# Minibinder mutations against TsaE

The target is the tRNA threonylcarbamoyladenosine biosynthesis protein TsaE from Veillonella montpellierensis.

Target sequence: MFNVKNKIECQSQSVEDTQALGEKIGFFLQSITTPLCIAIVGDLGTGKTHLSKGIAIGFGITEEVTSPTFSIMNTYGAINHRLYHFDLYRLTTVEELDTIGFYEYTEEQKSIVEWADMFQDELPDTTLWVQIERISETERRITLASNIVDSQQLSIIGGRICI

Starting binder sequence: SLQEKVDELEKKMYKLHEKFVKVMKKVDKEIEKEGSKEDIEEANKLRADFAAAYMALLALKLAAAEEEKQ

The two are predicted to dock like this:
Amino acid sequence: MFNVKNKIECQSQSVEDTQALGEKIGFFLQSITTPLCIAIVGDLGTGKTHLSKGIAIGFGITEEVTSPTFSIMNTYGAINHRLYHFDLYRLTTVEELDTIGFYEYTEEQKSIVEWADMFQDELPDTTLWVQIERISETERRITLASNIVDSQQLSIIGGRICI
Amino acid sequence: SLQEKVDELEKKMYKLHEKFVKVMKKVDKEIEKEGSKEDIEEANKLRADFAAAYMALLALKLAAAEEEKQ
């Protein structure tokens, strides 16, 4: 995400704030008809799955959302309203992405990709990046970055916790 | 006022989202049953109405931000 054009910074003070930011991103995801990949990067224990749960809730998913660390991909929703959820932690090669059909989902569908930084060159140029950095036990710095959504729109999408 | 319009539109958006989620819970249980066609059509309408409300809200907030630069 270091070459992404537009960025804003948000500050989360709790897991609830992180999930609420996810919900706002999910509302945006529900409002568009085009594909969008949402890539989440951050160290273990920073709240990536809490953010993913929020996004799914805001998108209108009613199923339980858990990180697909071992299954690699979960599919949520119904025939006309699907969300694809990847966790790339266990993958080490680009060939493994191709084997699971990764590009078809991230390019043509709505998807969440956890641990995306290891394969950042393989994601669409239109990807919405969400970086979570630990500040303290409860506080996180969350950066939203996009080539197609400008910083003012990102701030509005993210709401009150975004600068 | 602009803030009152923002507040009204946010309330509408959340209400549409709540209705959408209720319908999708039914669709999830009915995806292989004949009743799901009508519920899918209702869900599609609610999704479209939500998207319209969200885009109006985004436009209104962008306009408000530009007024503050004056």

All structures and binding outcomes here are computed predictions, not measurements.

## Trial 1: p.Tyr14Glu and p.Phe50Leu

Q: Are the binder mutations p.Tyr14Glu and p.Phe50Leu predicted to enhance, reduce or preserve affinity?

A: To reduce it sharply, so the starting design remains the running best. Tyr14 in binder helix 1 and Phe50 in helix 2 both rest against target Phe27, with Phe50 also touching target Gln30. The variant has no reliable pose, plausibly because a carboxylate and a smaller side chain cover Phe27 poorly.

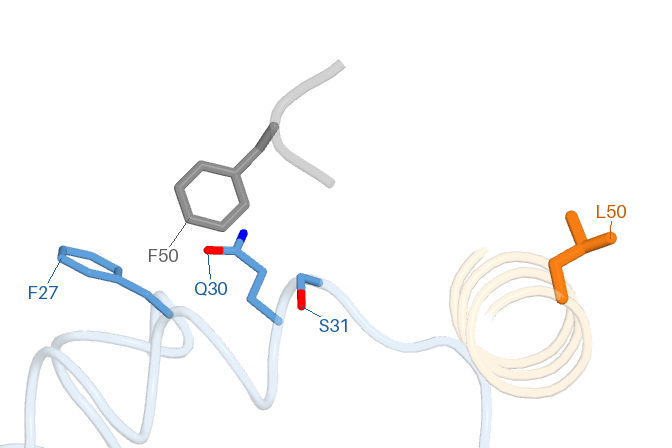
p.Phe50Leu, laid onto the earlier design's pose, near target Phe27, Gln30 and Ser31, with the old side chain gray, the new one orange and target residues blue. Dashes in these pictures mark polar contacts in a single prediction; the description keeps to bonds found in a majority of the models.

## Trial 2: p.Asn44Asp and p.Arg47Asn

Q: Would p.Asn44Asp and p.Arg47Asn be worth keeping?

A: Yes, predicted binding improves, and both enter the running best. In helix 2, Asn44 only grazes target Asn80, whereas Asp44 hydrogen-bonds to it. Position 47 trades packing on target His81 for a hydrogen bond to target Gln30, and binder Ile40 settles against Asn80. Short polar side chains seem to suit these amides, though neither mutation is tested alone.

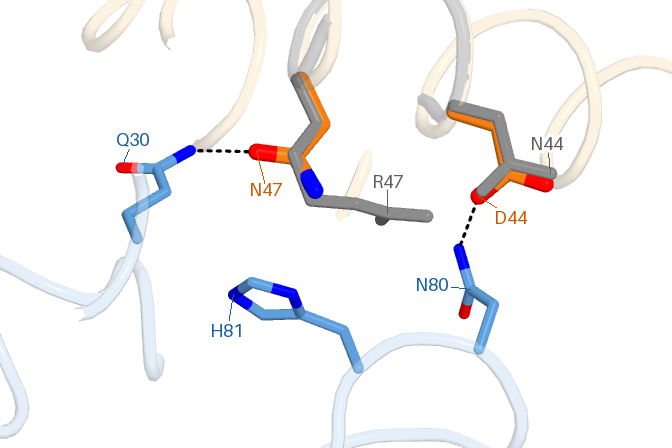
p.Arg47Asn and p.Asn44Asp with target Gln30, Asn80 and His81.

## Trial 3: p.Tyr54Met and p.Leu58Met

Q: What do p.Tyr54Met and p.Leu58Met mean for target engagement?

A: Much weaker predicted engagement, and both are dropped. Along helix 2, Tyr54 lies against target Phe27, Phe28 and Ser31, and Leu58 against target Ile156. With the methionines, no dependable pose emerges. A flexible chain may be a poor substitute for the broad tyrosine ring.

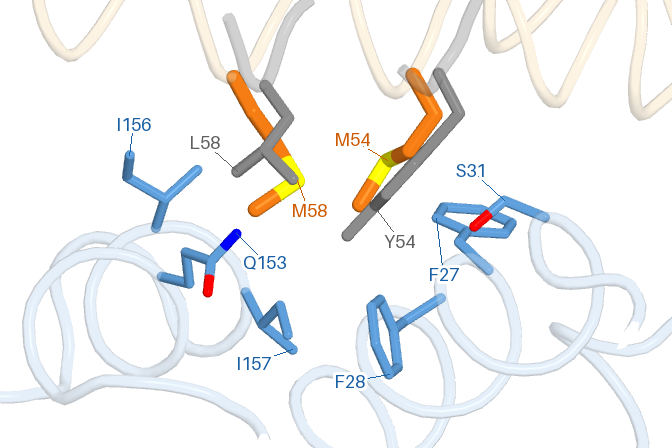
p.Tyr54Met and p.Leu58Met with target Phe27, Phe28, Ser31, Gln153, Ile156 and Ile157.

## Trial 4: p.Phe50Ala and p.Leu62Ala

Q: Is the modelled effect of p.Phe50Ala and p.Leu62Ala on affinity positive, negative or null?

A: Strongly negative, and the running best stands. The binder cannot be placed with confidence. Alanine probably leaves gaps where Phe50 meets target Phe27 and Gln30, and where Leu62, farther along helix 2, meets target Gln152, Gln153 and Ile156.

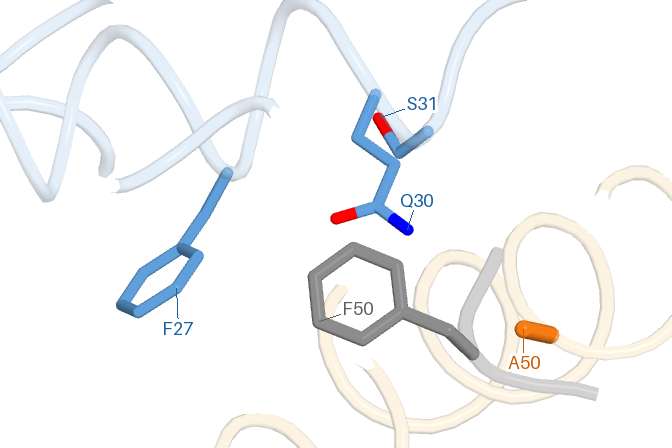
p.Phe50Ala, laid onto the earlier design's pose, near target Phe27, Gln30 and Ser31.

## Trial 5: p.Tyr14Lys and p.Val21Lys

Q: With p.Tyr14Lys and p.Val21Lys, is predicted binding tightened or loosened?

A: Greatly loosened, so neither is kept. Helix 1 gives up the Tyr14 ring on target Phe27 and Val21's light touch on target Gly60 and Thr62, and the pose becomes uncertain. Either charge may be unwelcome at position 14, although both trials there include another mutation.

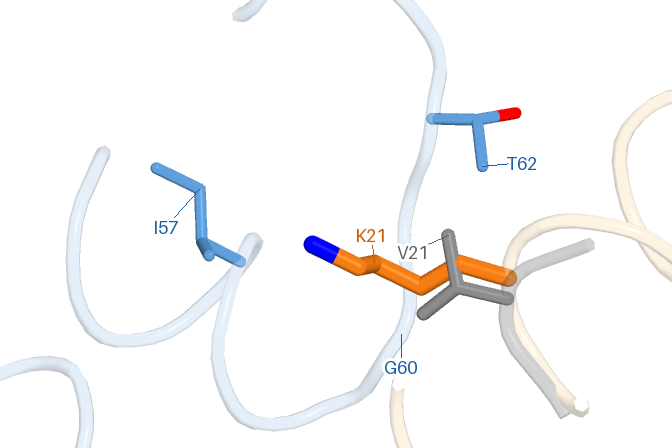
p.Val21Lys with target Ile57, Gly60 and Thr62.

## Trial 6: p.Val27Ile and p.Met55Phe

Q: How would binding shift if the binder took on p.Val27Ile and p.Met55Phe?

A: It is predicted to strengthen, and both join the running best. In helix 1, Ile27 just brushes target Ala78, as valine does. In helix 2, Phe55 takes over methionine's packing on target Ser31. Binder Met24 also gains contact with target His81. Slightly bulkier nonpolar groups may fit more snugly, but the contacts do not show which mutation matters.

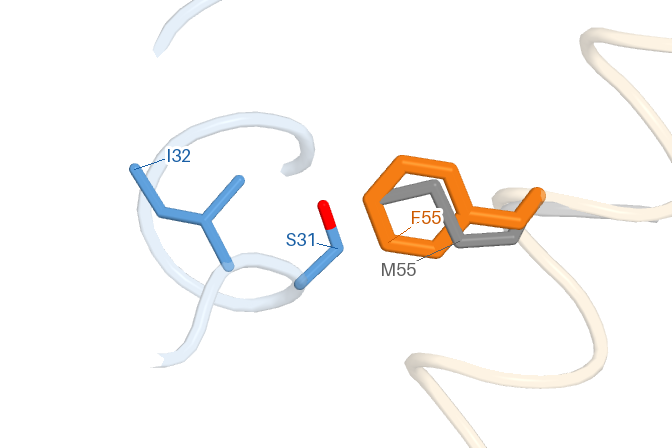
p.Met55Phe with target Ser31 and Ile32.

## Trial 7: p.Ile40Val and p.Phe50Tyr

Q: Do p.Ile40Val and p.Phe50Tyr class as enhancing, reducing or neutral for predicted affinity?

A: Heavily reducing, and both are discarded. Tyr50 keeps the ring's packing and adds a hydrogen bond to the backbone of target Phe27, while binder Asp28 bonds to target Thr62. However, the shorter Val40 in helix 2 scarcely reaches target Asn80, and binder Asp44 loses its bond there. That loss, or the cost of burying a hydroxyl, may outweigh the gains.

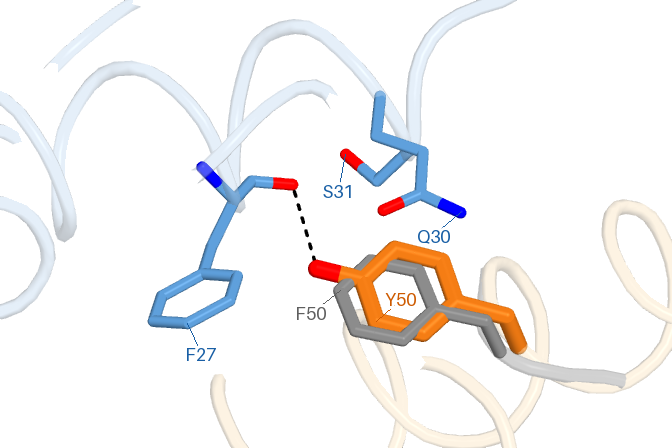
p.Phe50Tyr with target Phe27, Gln30 and Ser31.

## Trial 8: p.Asp28Val and p.Leu58Phe

Q: If adopted, would p.Asp28Val and p.Leu58Phe earn their place?

A: No, predicted binding declines steeply, and the running best stays. Asp28 in helix 1 sits near the like-charged target Glu63, and valine replaces that repulsion with packing. Phe58 reaches target Gln153 as well as Ile156. Yet binder Ile40 leaves target Asn80 and binder Leu62 leaves Gln153, so local gains may come at a cost elsewhere.

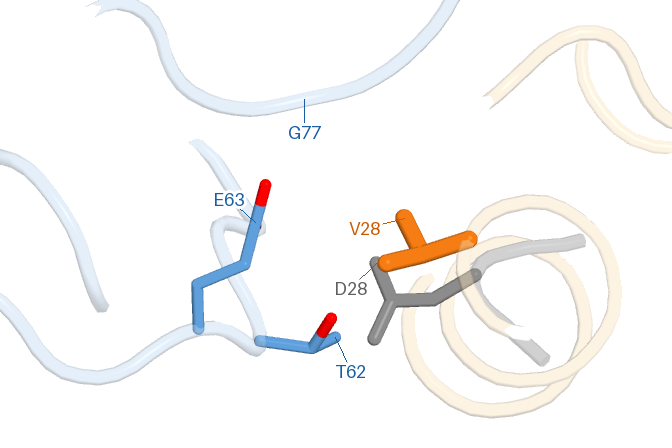
p.Asp28Val with target Thr62, Glu63 and Gly77.

## Trial 9: p.Leu62Met and p.Ala65Val

Q: What follows for engagement from p.Leu62Met and p.Ala65Val?

A: Little predicted change, and neither is adopted. Late in helix 2, Met62 holds target Gln153 and Ile156 but lets go of Gln152, which Val65 skims just as alanine does. A nonpolar chain of roughly leucine's size seems adequate at 62.

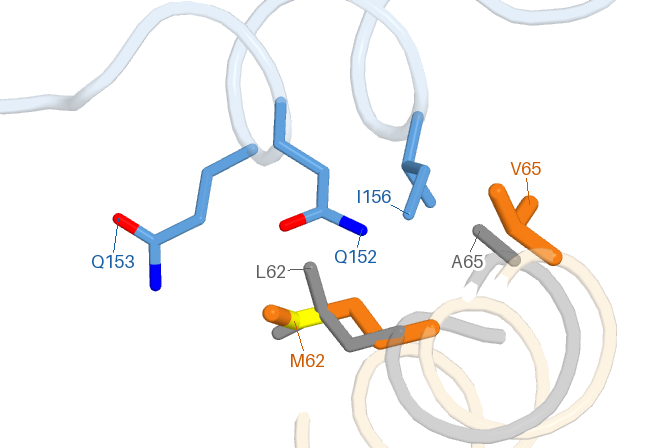
p.Leu62Met and p.Ala65Val with target Gln152, Gln153 and Ile156.

## Trial 10: p.Met24Asn and p.Asp28Val

Q: Do p.Met24Asn and p.Asp28Val have a positive, negative or null effect on computed affinity?

A: A large negative one, so both are set aside. Met24 in helix 1 nestles against target Ala78 and His81, whereas Asn24 hydrogen-bonds to the backbone of target Gly60. Val28 packs against target Glu63, Gly77 and Ala78, and binder Ile27 against Ala78. These additions may not repay the loss of methionine's nonpolar reach.

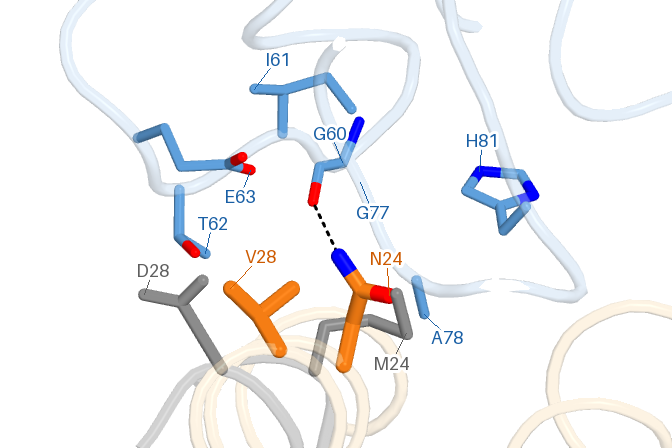
p.Met24Asn and p.Asp28Val with target Gly60, Thr62, Glu63, Gly77, Ala78 and His81.

## Trial 11: p.Asp28Arg and p.Phe55Trp

Q: Do p.Asp28Arg and p.Phe55Trp tighten or loosen binding?

A: They loosen it considerably in the prediction and are not retained. Arg28 turns repulsion into a salt bridge with target Glu63 and bonds to the backbone of target Gly77. Trp55 adds packing on target Phe28 and hydrogen bonding to target Ser31. But binder Lys33 loses its own bridge to Glu63, while binder Phe20 and Leu62 slip off target Gly60 and Gln153, respectively. The larger side chains may simply displace existing partners.

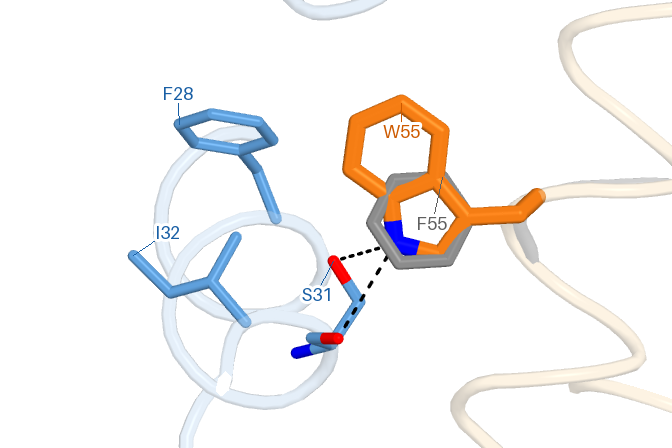
p.Phe55Trp with target Phe28, Ser31 and Ile32.

## Trial 12: p.Glu4Asp and p.Asp28Val

Q: Which way would binding move with p.Glu4Asp and p.Asp28Val?

A: It is expected to weaken greatly, leaving the running best unchanged. Position 4, early in helix 1, has no lasting target contact with either residue. Val28 exchanges repulsion for packing on target Glu63 and Gly77, while binder Phe20 loses target Gly60. These changes hardly explain so large a drop.

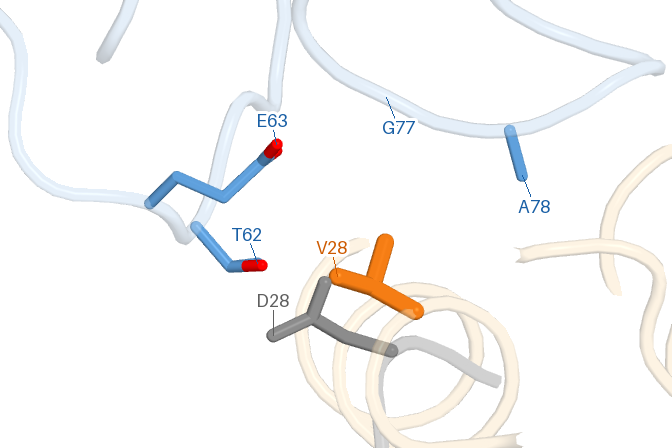
p.Asp28Val with target Thr62, Glu63, Gly77 and Ala78.

## Trial 13: p.Leu58Phe and p.Glu66Asp

Q: Is the p.Leu58Phe and p.Glu66Asp variant affinity-enhancing, affinity-reducing or neutral?

A: About neutral in the prediction, and it is not carried forward. Phe58 keeps target Ile156 and gains Gln153, which binder Leu62 loses. Near the end of helix 2, Asp66 hydrogen-bonds to target Gln152, which glutamate only grazes. Phenylalanine thus seems tolerable at 58 and is unlikely to explain trial 8 alone.

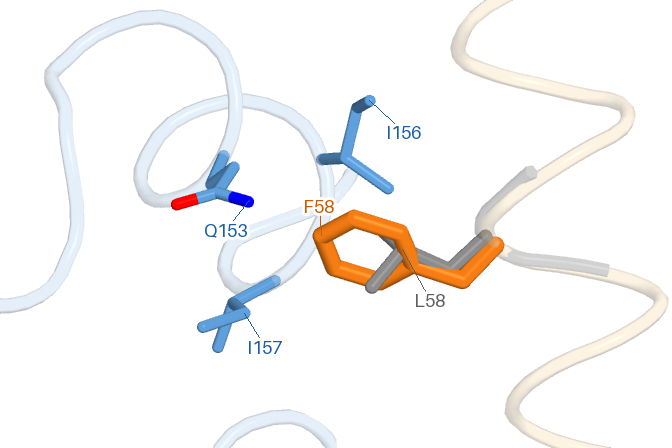
p.Leu58Phe with target Gln153, Ile156 and Ile157.

## Trial 14: p.Met24Asp and p.Asp28Val

Q: Are p.Met24Asp and p.Asp28Val worth keeping for binding purposes?

A: No, modelled binding falls sharply, and both are rejected. No trustworthy pose remains. Although Val28 removes a charge near target Glu63, Asp24 puts a short, charged group where methionine packs on target Ala78 and His81, possibly a costly place to shed water.

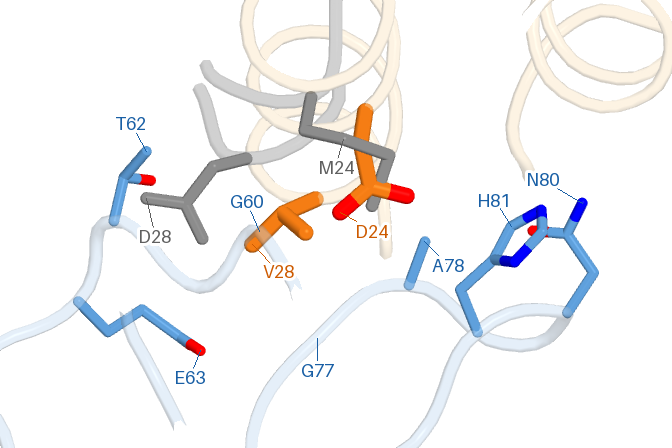
p.Met24Asp and p.Asp28Val with target Gly60, Thr62, Glu63, Gly77, Ala78, Asn80 and His81.

## Trial 15: p.Met24Tyr and p.Glu67Ala

Q: What is the predicted consequence of p.Met24Tyr and p.Glu67Ala for engagement?

A: Far weaker engagement, so the running best holds. Tyr24 preserves packing on target Ala78 and His81 and bonds to the backbone of target Ile79 and His81. However, binder Ile40 shifts from target Asn80 to Ile79, Asp44 loses its bond to Asn80, and Phe20 leaves target Gly60. Position 67 in helix 2 makes no steady contact either way, which suggests that the rigid ring disturbs its neighbors.

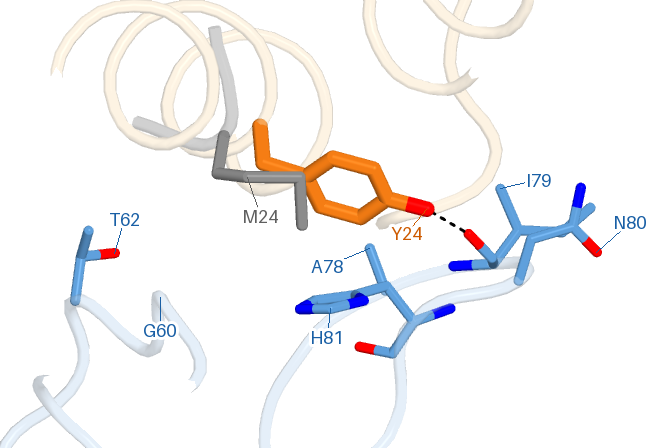
p.Met24Tyr with target Gly60, Thr62, Ala78, Ile79, Asn80 and His81.

## Trial 16: p.Ala51Leu and p.Leu62Trp

Q: Is the effect of p.Ala51Leu and p.Leu62Trp on predicted affinity positive, negative or null?

A: Decidedly negative, and neither stays. In helix 2, Leu51 touches target Ser31 as alanine does, and Trp62 keeps target Gln152 and Ile156 but loses Gln153. Farther away, binder Phe20 parts from target Gly60, and binder Ile40 and Asp44 from target Asn80. Extra bulk at either site may tilt the binder.

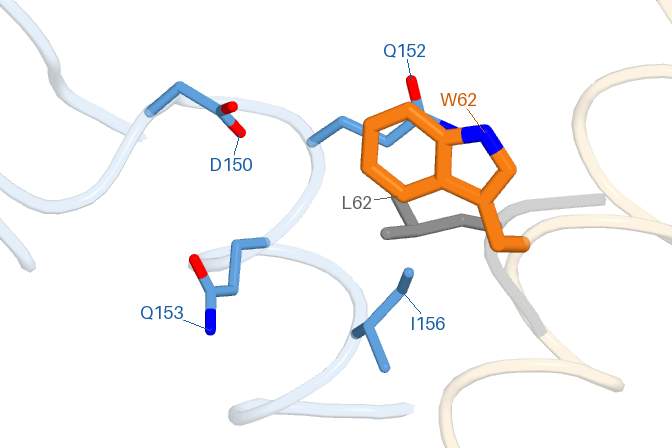
p.Leu62Trp with target Asp150, Gln152, Gln153 and Ile156.

## Trial 17: p.Asp28Val and p.Glu32Gly

Q: With p.Asp28Val and p.Glu32Gly, does binding tighten or loosen?

A: It tightens, by prediction, and the variant becomes the running best. Val28 again replaces repulsion with packing on target Glu63 and Gly77. Position 32, in the binder's loop, has no steady target contact before or after. Since Val28 fares poorly with its other partners, glycine may let the loop accommodate it, though the contacts do not establish this.

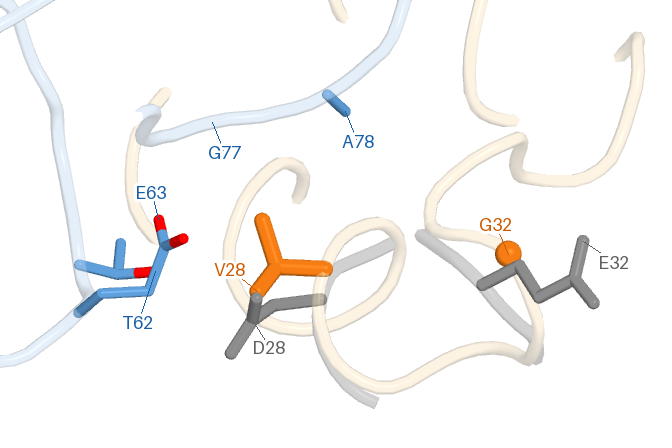
p.Asp28Val and p.Glu32Gly with target Thr62, Glu63, Gly77 and Ala78.

## Trial 18: p.Lys11Ala and p.Lys61Gln

Q: How would binding shift with p.Lys11Ala and p.Lys61Gln?

A: It is predicted to stay about level, so neither is taken up. Position 11 in helix 1 has no steady target contact with either residue. In helix 2, Gln61 leans on target Ile156 as lysine does, suggesting that this contact needs no charge.

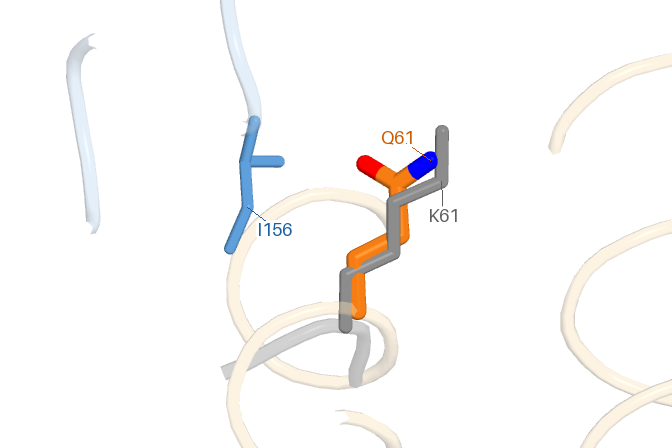
p.Lys61Gln with target Ile156.

## The overall best design

The best design comes from trial 17 and carries p.Val27Ile, p.Asp28Val, p.Glu32Gly, p.Asn44Asp, p.Arg47Asn and p.Met55Phe. Its interface is modelled with confidence, and its predicted binding is far better than the starting design's.

Final binder sequence: SLQEKVDELEKKMYKLHEKFVKVMKKIVKEIGKEGSKEDIEEADKLNADFAAAYFALLALKLAAAEEEKQ

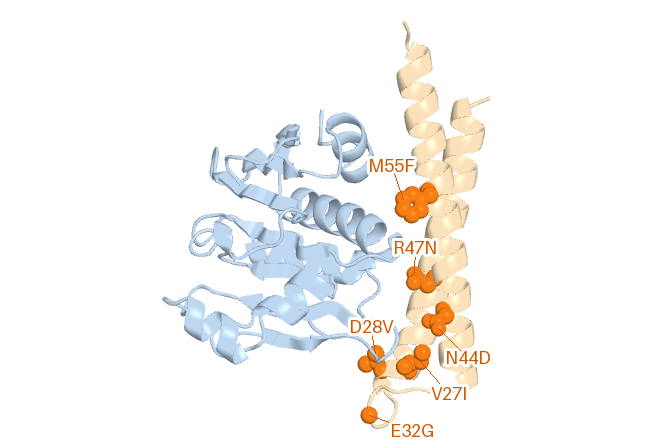
The whole final complex, with the target pale blue, the binder pale orange and side chains that differ from the start as orange spheres.

## What TsaE wants from a binder

The predictions favor aromatic cover for the target helix bearing Phe27, Phe28 and Ser31, supplied by binder Tyr14, Phe50, Tyr54 and Phe55. Binder Met13 and His17 also touch Phe27, and His17 bonds to the backbone of target Ile57 and Gly58. Around target Ile156, medium-sized nonpolar residues serve at binder positions 58 and 62, with phenylalanine tolerated at 58 and methionine at 62.

Along the target's loops, the favored binder has nonpolar Phe20 and Met24 against His81, Ile40 and Asp44 at Asn80, and Lys33 paired with Glu63. Binder Asn47 offers a short polar partner to target Gln30, and Val28 is favored only alongside Gly32.

The predictions discourage charge at 14, replacing the rings at 50 and 54, polar residues at 24, and extra bulk at 51 or tryptophan at 55 or 62, although every trial pairs mutations and so leaves individual blame uncertain. New hydrogen bonds and salt bridges do not appear to pay when established contacts are lost with them.